# An antibody Fv against RsbRA

The binder, an antibody Fv, covered a surface of the bacterial RsbT co-antagonist protein RsbRA where helices met neighbouring loops and strands, and where hydrophobic side chains lay among charged ones. Every structure here, and every gain, loss or tie, was estimated by computation rather than measured.

Target: MKLWDGVLALPMIGTLDSQRTQVVMESLLQRIVDTGSEIAIIDITSVPTVDTLVAQHLLKTVTAIRLMGADAIISGVRPQIAQTIVHLGLDLQGIVTKANLADALGLALKRTGLTVTQAMR

Starting Fv: VH: QVQLVESGGNVVQPGRSLRLSCTASGFLSKNDLIHWVRQAPDKGLEWVAIISIDGKFQFYADSVKGRFTISRDNSKDTLYLQMNSLRAEDTAVYYCAKLDISDYTPSGMDVWGQGTTVTVSS VL: DIQMTQSPSTLSASVGDRVTITCRASQSIDDALAWYQQKPGKAPKLLIYKASTLESGVPSRFSGSGSGTEFTLTISGLQPDDFATYYCQQDYKGITFGQGTKVEIK

Predicted starting complex, target first:
């Protein structure tokens, strides 16, 4: 869903499995291409747990978004989910995370505003 | 044990089109990404385009966006770079290269072809 | 785009020397940096990825360090086979290369 010029947000709701996660992530990547978005927010606030395969798909999608030249932000990363990802041996370093969607949107607005001002000069 | 071989390089006039091929031998996993990287004479390396092995995702450098198209032939282990509206500054050796995504983060371009030369001149 | 700047552009050294090449990023790229070696008429060869991880089959005299905006490639005990051009490359956001550092025999 497009929230702002250059910003997409994907709220994920309910229990996720690997297959559903893959389909949703492919749809997000296609939307970024179609809209030319500079920032994608993946909100997992309403996701109760994250298993290994779902965590791997999230990381793979962040990598793909970055290779496209866009920023990726994961919002709604509760301490329990962060701890689970660390225990699975997955590297959260270099991934921008925010506790909630509002903070992620705040960062996105800051980055989009700075980018637009620089380009208009 | 993946090997990449480029072909299709030629001498062409500005404004013309050319199609490069990259043929892969050996198994490429779904996590591998193929890049086109070019190097102008006596210059450094410049990334051009990237495609996933399943062909679903393609990205381009700003310098070539709208003029170049990367694609995959479903019947062969061959990827293509269609280059339209060629300019003198597109003159380069064109490499295809495989990016390994270990642990779902990039692990460098570990396999390169030997390159194919494109010269754009009057 | 994230710009990558290497220094020096050219470096003269003797066999056995310790050589250091620097790569600077225009913004933080965490550890998303690779180093390549290229000899005339040949394709680049991956040496190091994720700033400090040595690619399989690369001699241990090559090492990488750094994070954020400043990175180094070090060759300890330079060998005749090491005279080449070296490139850094970021893959944190998009993909961009440094302009190269040529290591020449003194």

Binder residues are marked HC (heavy chain) or LC (light chain) and numbered sequentially along each chain, not by an antibody scheme. Unmarked residues belong to the target. Each mutant was made from, and compared with, the best design so far, called the incumbent.

At the outset, CDR-H1 reached K60, while CDR-H2 covered E26, L29 and M68. CDR-H3 lay along the helical stretch from Q56 to L67, and CDR-L3 ran from R66 to D71.

1. HC N31D and LC D30I together were predicted to strengthen binding. In CDR-H1, HC N31 had hydrogen-bonded to K60, and the aspartate, similar in size but charged, formed a salt bridge instead. In CDR-L1, LC D30 had only grazed G94, whereas isoleucine rested against Q93 and G94. Better charge pairing and fuller coverage of the loop may both have helped. This mutant became the incumbent.

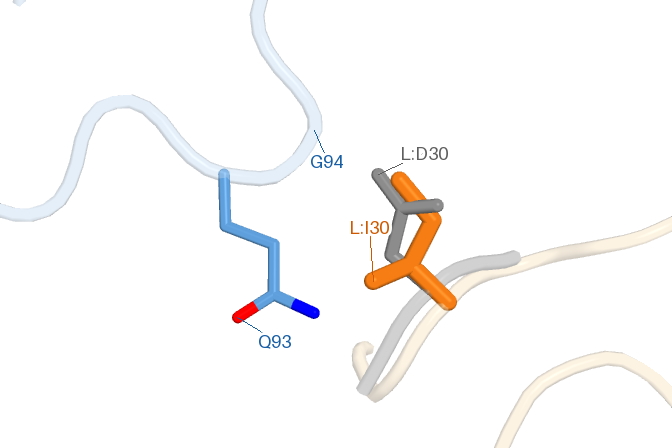
LC D30I beside target Q93 and G94, with the old side chain gray, the new one orange and target residues blue. Only one of the repeated predictions is pictured each time, with dashes for its possible hydrogen bonds; the discussion ignores those that don't recur across predictions.

2. The swaps HC P106F and LC Y92R were predicted to weaken binding. Phenylalanine in CDR-H3 touched T63 and L67, just as proline had. In CDR-L3, LC Y92 had leaned on R66. Arginine kept that contact and hydrogen-bonded to the G94 backbone, but brought its positive charge close to that of R66. Repulsion, or the loss of proline's rigidity, could have outweighed the new bond.

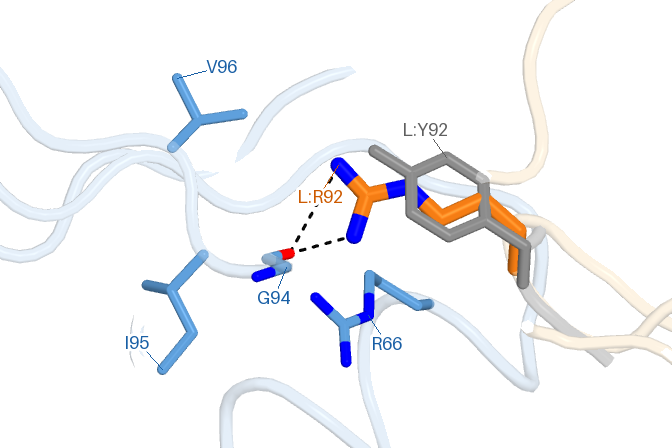
LC Y92R with target R66, G94, I95 and V96.

3. With HC K30Y and HC F59V, predicted binding was essentially unchanged. HC K30, in CDR-H1, had brushed Q22 and H57, while tyrosine hydrogen-bonded to E26. In CDR-H2, valine preserved the contact that HC F59 had made with M68. Either a smaller hydrophobe sufficed there or the swaps offset each other. The incumbent stayed.

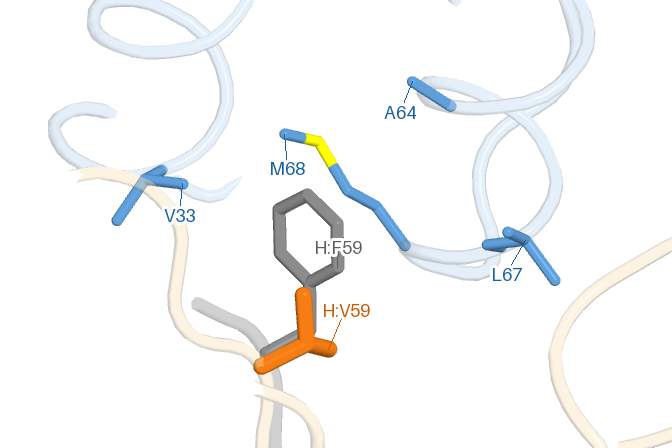
HC F59V with target V33, A64, L67 and M68.

4. A mutant carrying LC Y92D and LC K93M was predicted to weaken binding. LC Y92 had lain against R66, and LC K93 had covered G69 and A70 while forming a salt bridge with D71. The Fv now adopted a different pose, with the aspartate paired to K60 and the methionine against Q56. The move suggested that the original CDR-L3 side chains had helped to position the binder.

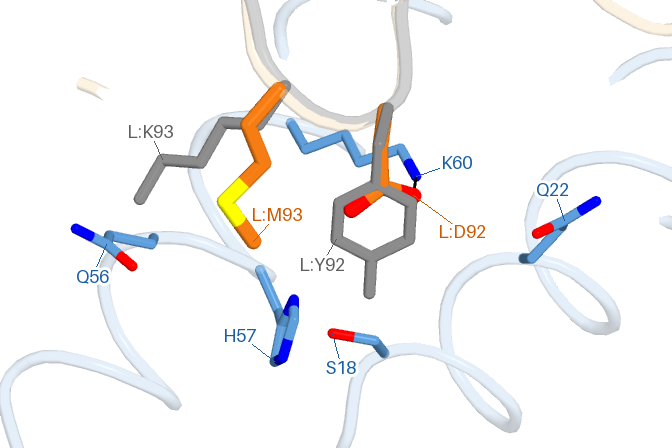
LC Y92D and LC K93M near target Q56 and K60, with the old binder laid onto the new pose.

5. Combining HC Y104Q with LC I95R was predicted to weaken binding sharply. HC Y104, in CDR-H3, had hydrogen-bonded to Q56 and spread over Q56, L59, K60 and L90. Glutamine retained only the L59 contact and a backbone hydrogen bond with T63. In CDR-L3, arginine scarcely reached L67, which isoleucine had covered. Both swaps put polar groups beside leucines, a plausible cause of the loss.

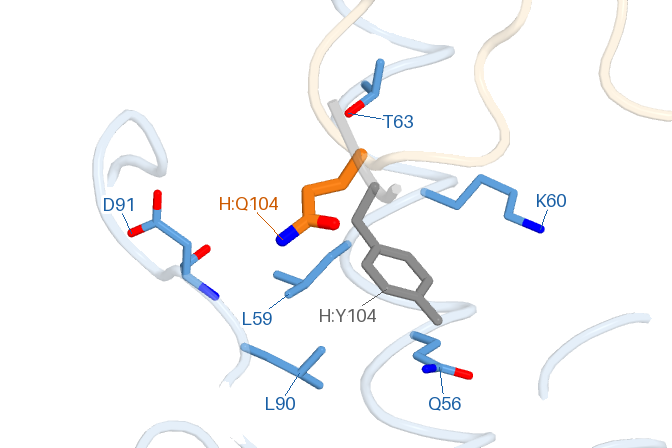
HC Y104Q with target Q56, L59, K60, T63 and L90.

6. HC Y104P, paired with LC I30Y, was predicted to strengthen binding. Proline gave up the tyrosine's contacts with Q56 and L90 but kept L59, K60 and the backbone bond with T63. The aromatic ring at HC 104 was thus dispensable in this combination, perhaps because proline was nonpolar and stiffened the loop. LC Y30 covered Q93 and G94, as isoleucine had. LC Y92 also gained contact with G94 and a hydrogen bond to its backbone, although LC D31 now lay near the like-charged D91. Both swaps were carried forward.

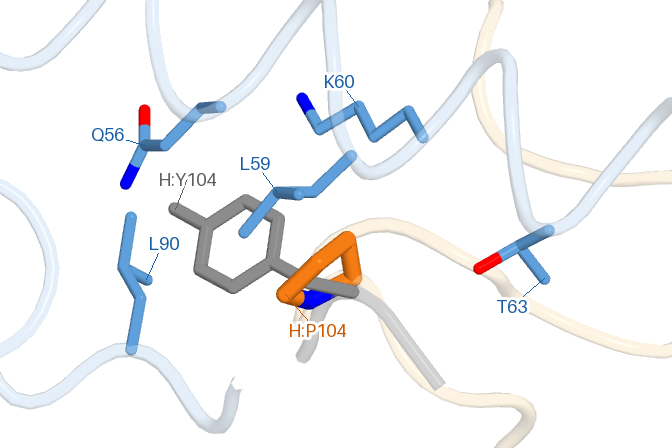
HC Y104P with target Q56, L59, K60, T63 and L90.

7. HC K56G and LC D91L left predicted binding about where it was. Glycine in CDR-H2 forfeited the lysine's salt bridge with E26 and merely skimmed Q30. In CDR-L3, leucine settled against L67, which aspartate had hardly touched, while HC P104 lost contact with K60. A hydrophobic gain may have balanced an electrostatic loss. Neither swap was kept from this mutant.

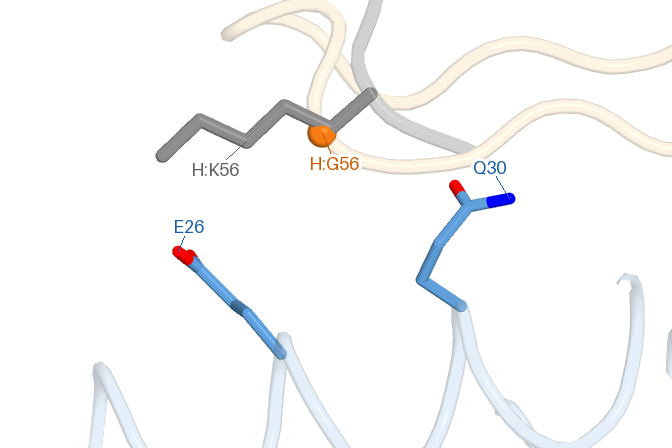
HC K56G with target E26 and Q30.

8. The pair HC K30S and LC Y30D was predicted to weaken binding. Serine removed a positive charge near K60 but made no lasting contact. Aspartate hydrogen-bonded to the G94 backbone, yet surrendered the tyrosine's coverage of Q93 and G94, and HC L99 in CDR-H3 moved against L67. Taken with mutants 1 and 6, this suggested that a bulky, largely nonpolar residue suited LC 30.

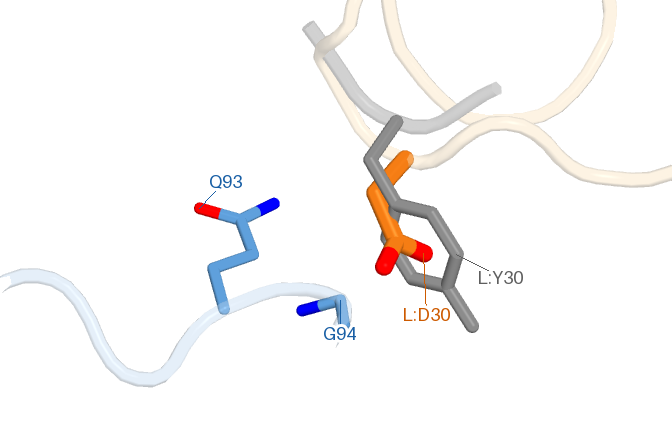
LC Y30D with target Q93 and G94.

9. Introducing HC K30E and LC A32D was predicted to weaken binding. Glutamate replaced the like charge near K60 but found no steady partner. In CDR-L1, aspartate formed a salt bridge with R66 where alanine had made no stable contact, and HC L99 again met L67. These apparently favorable changes did not explain the outcome.

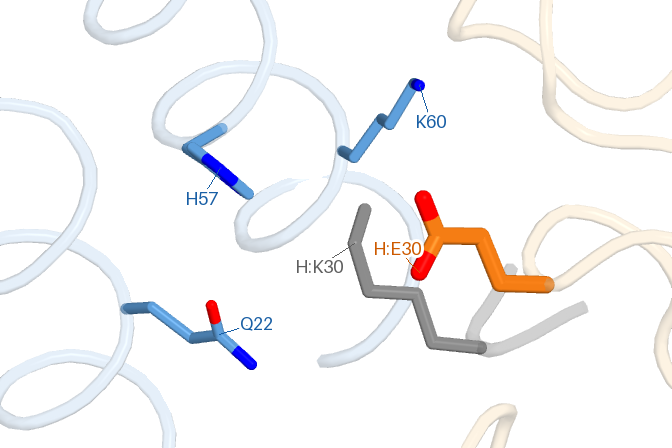
HC K30E with target Q22, H57 and K60.

10. LC D31S with LC D91L was predicted to strengthen binding. Serine in CDR-L1 removed the negative charge near target D91 and hydrogen-bonded to Q93. Leucine again supplied the close contact with L67 that aspartate had lacked. HC P104 left K60, gaining L90, I95 and a backbone hydrogen bond with R66. Shedding poorly placed carboxylates probably let the surfaces fit more closely, though neither swap was tested alone. This mutant became the incumbent.

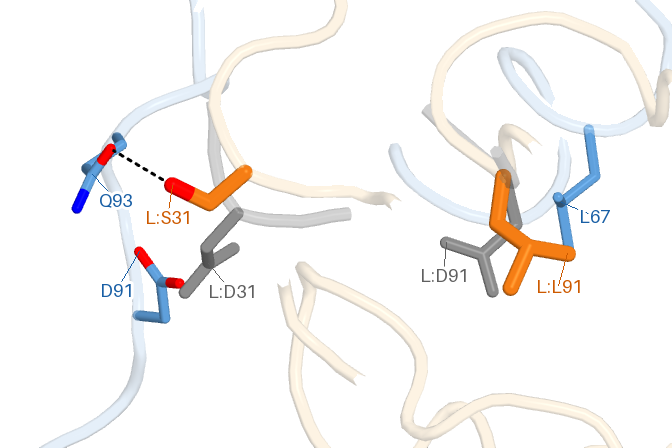
LC D31S and LC D91L with target L67, D91 and Q93.

11. Together, HC L99I and LC Y92M were predicted to weaken binding. Isoleucine lost the leucine's marginal contact with L67, which HC P106 now touched. Methionine still lay against R66 and G94 and kept the backbone bond with R66, but had no hydroxyl to bond to the G94 backbone. HC P104 also lost its backbone bond with T63. The missing hydrogen bonds may have accounted for the decline.

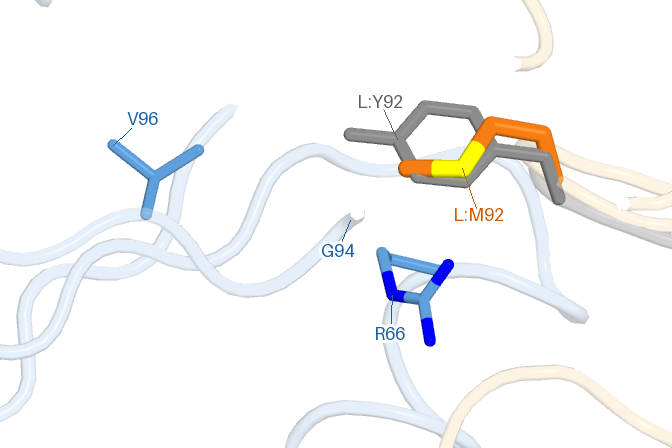
LC Y92M with target R66, G94 and V96.

12. LC Y92T and LC G94Y were predicted to weaken binding greatly. Both CDR-L3 positions kept their backbone bonds with R66, but threonine lost the tyrosine's side-chain contacts with R66 and G94. The new LC Y94 reached M68 and G69. Meanwhile, HC P104 lost I95 and its bond with R66, and HC T105 came away from D91, suggesting that the disturbance had spread to CDR-H3.

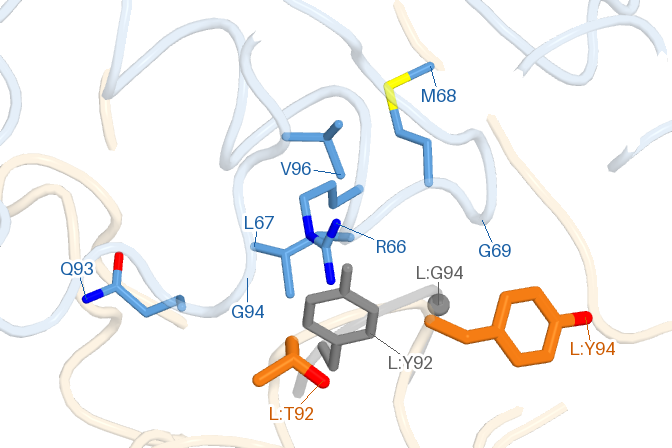
LC Y92T and LC G94Y with target R66, M68, G69 and G94.

13. The mutant with HC F57V and HC P106N was predicted to weaken binding severely. Valine in CDR-H2 still touched L29 and M68, though it offered less surface than phenylalanine. Asparagine lost the proline's contact with T63. HC L99 gained L67, but HC P104 lost L90, I95 and its bond with R66. As in mutant 2, removing HC P106 may have loosened CDR-H3.

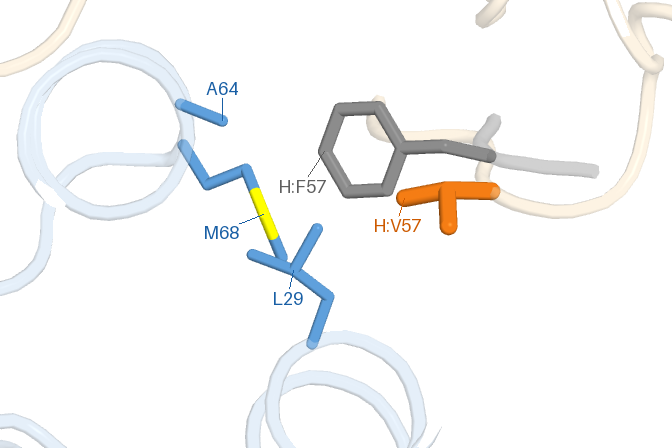
HC F57V with target L29, A64 and M68.

14. For LC Y92Q with LC G94V, the prediction was much weaker binding. Glutamine kept the tyrosine's hydrogen bonds and its contact with R66, but no longer lay against G94. Valine preserved the glycine's backbone bond with R66 and added nothing. LC K93 fitted less closely against D71, while HC F57 gained Q30. These modest changes did not fully explain so large a loss, although the loop may have needed glycine's conformational freedom.

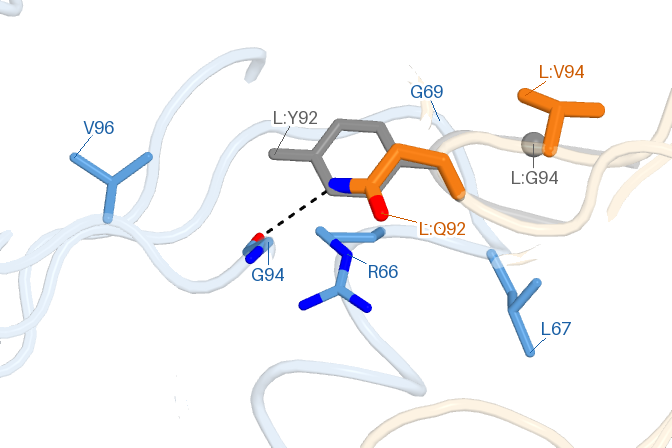
LC Y92Q and LC G94V with target R66, L67, G69 and G94.

Mutant 10 was the best design overall. It differed from the start by HC N31D, HC Y104P, LC D30Y, LC D31S and LC D91L. Its interface was modelled with confidence, and it was predicted to bind far more strongly than the starting Fv.

Final Fv: VH: QVQLVESGGNVVQPGRSLRLSCTASGFLSKDDLIHWVRQAPDKGLEWVAIISIDGKFQFYADSVKGRFTISRDNSKDTLYLQMNSLRAEDTAVYYCAKLDISDPTPSGMDVWGQGTTVTVSS VL: DIQMTQSPSTLSASVGDRVTITCRASQSIYSALAWYQQKPGKAPKLLIYKASTLESGVPSRFSGSGSGTEFTLTISGLQPDDFATYYCQQLYKGITFGQGTKVEIK

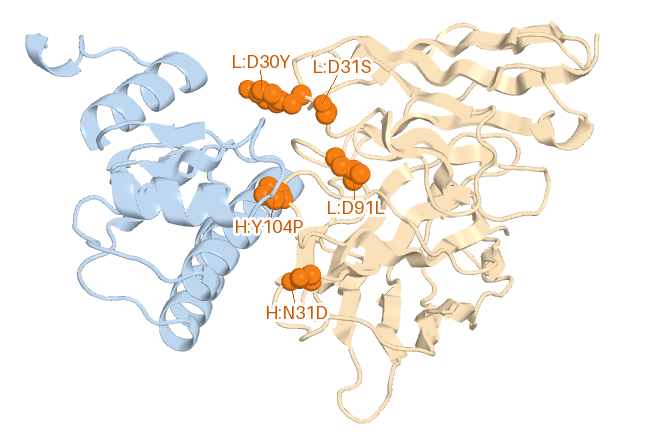
The final complex, with the target pale blue, the binder pale orange and side chains that differ from the start as orange spheres.

Because swaps came in pairs, the preferences at single positions remained inferences. The predictions favored a hydrophobic center, with LC L91 and LC I95 against L67, HC F57 over L29 and M68, and a hydrophobe at HC 59 beside M68. In CDR-H3, they favored HC P104 against L59, L90 and I95, with HC P106 against T63. In CDR-L3, every mutant that replaced LC Y92 or LC G94, the residues holding R66, was predicted to bind more weakly.

Around this center, the favored design placed a bulky LC Y30 over Q93 and G94 and a small, neutral LC S31 beside Q93. It paired HC D31 with K60, LC K93 with D71 and, less clearly of benefit, HC K56 with E26. The predictions argued against charged side chains beside L67, a positive charge next to R66 and carboxylates at LC 30 or LC 31, and they gave no support to trading a close-fitting ring for an extra hydrogen bond or salt bridge.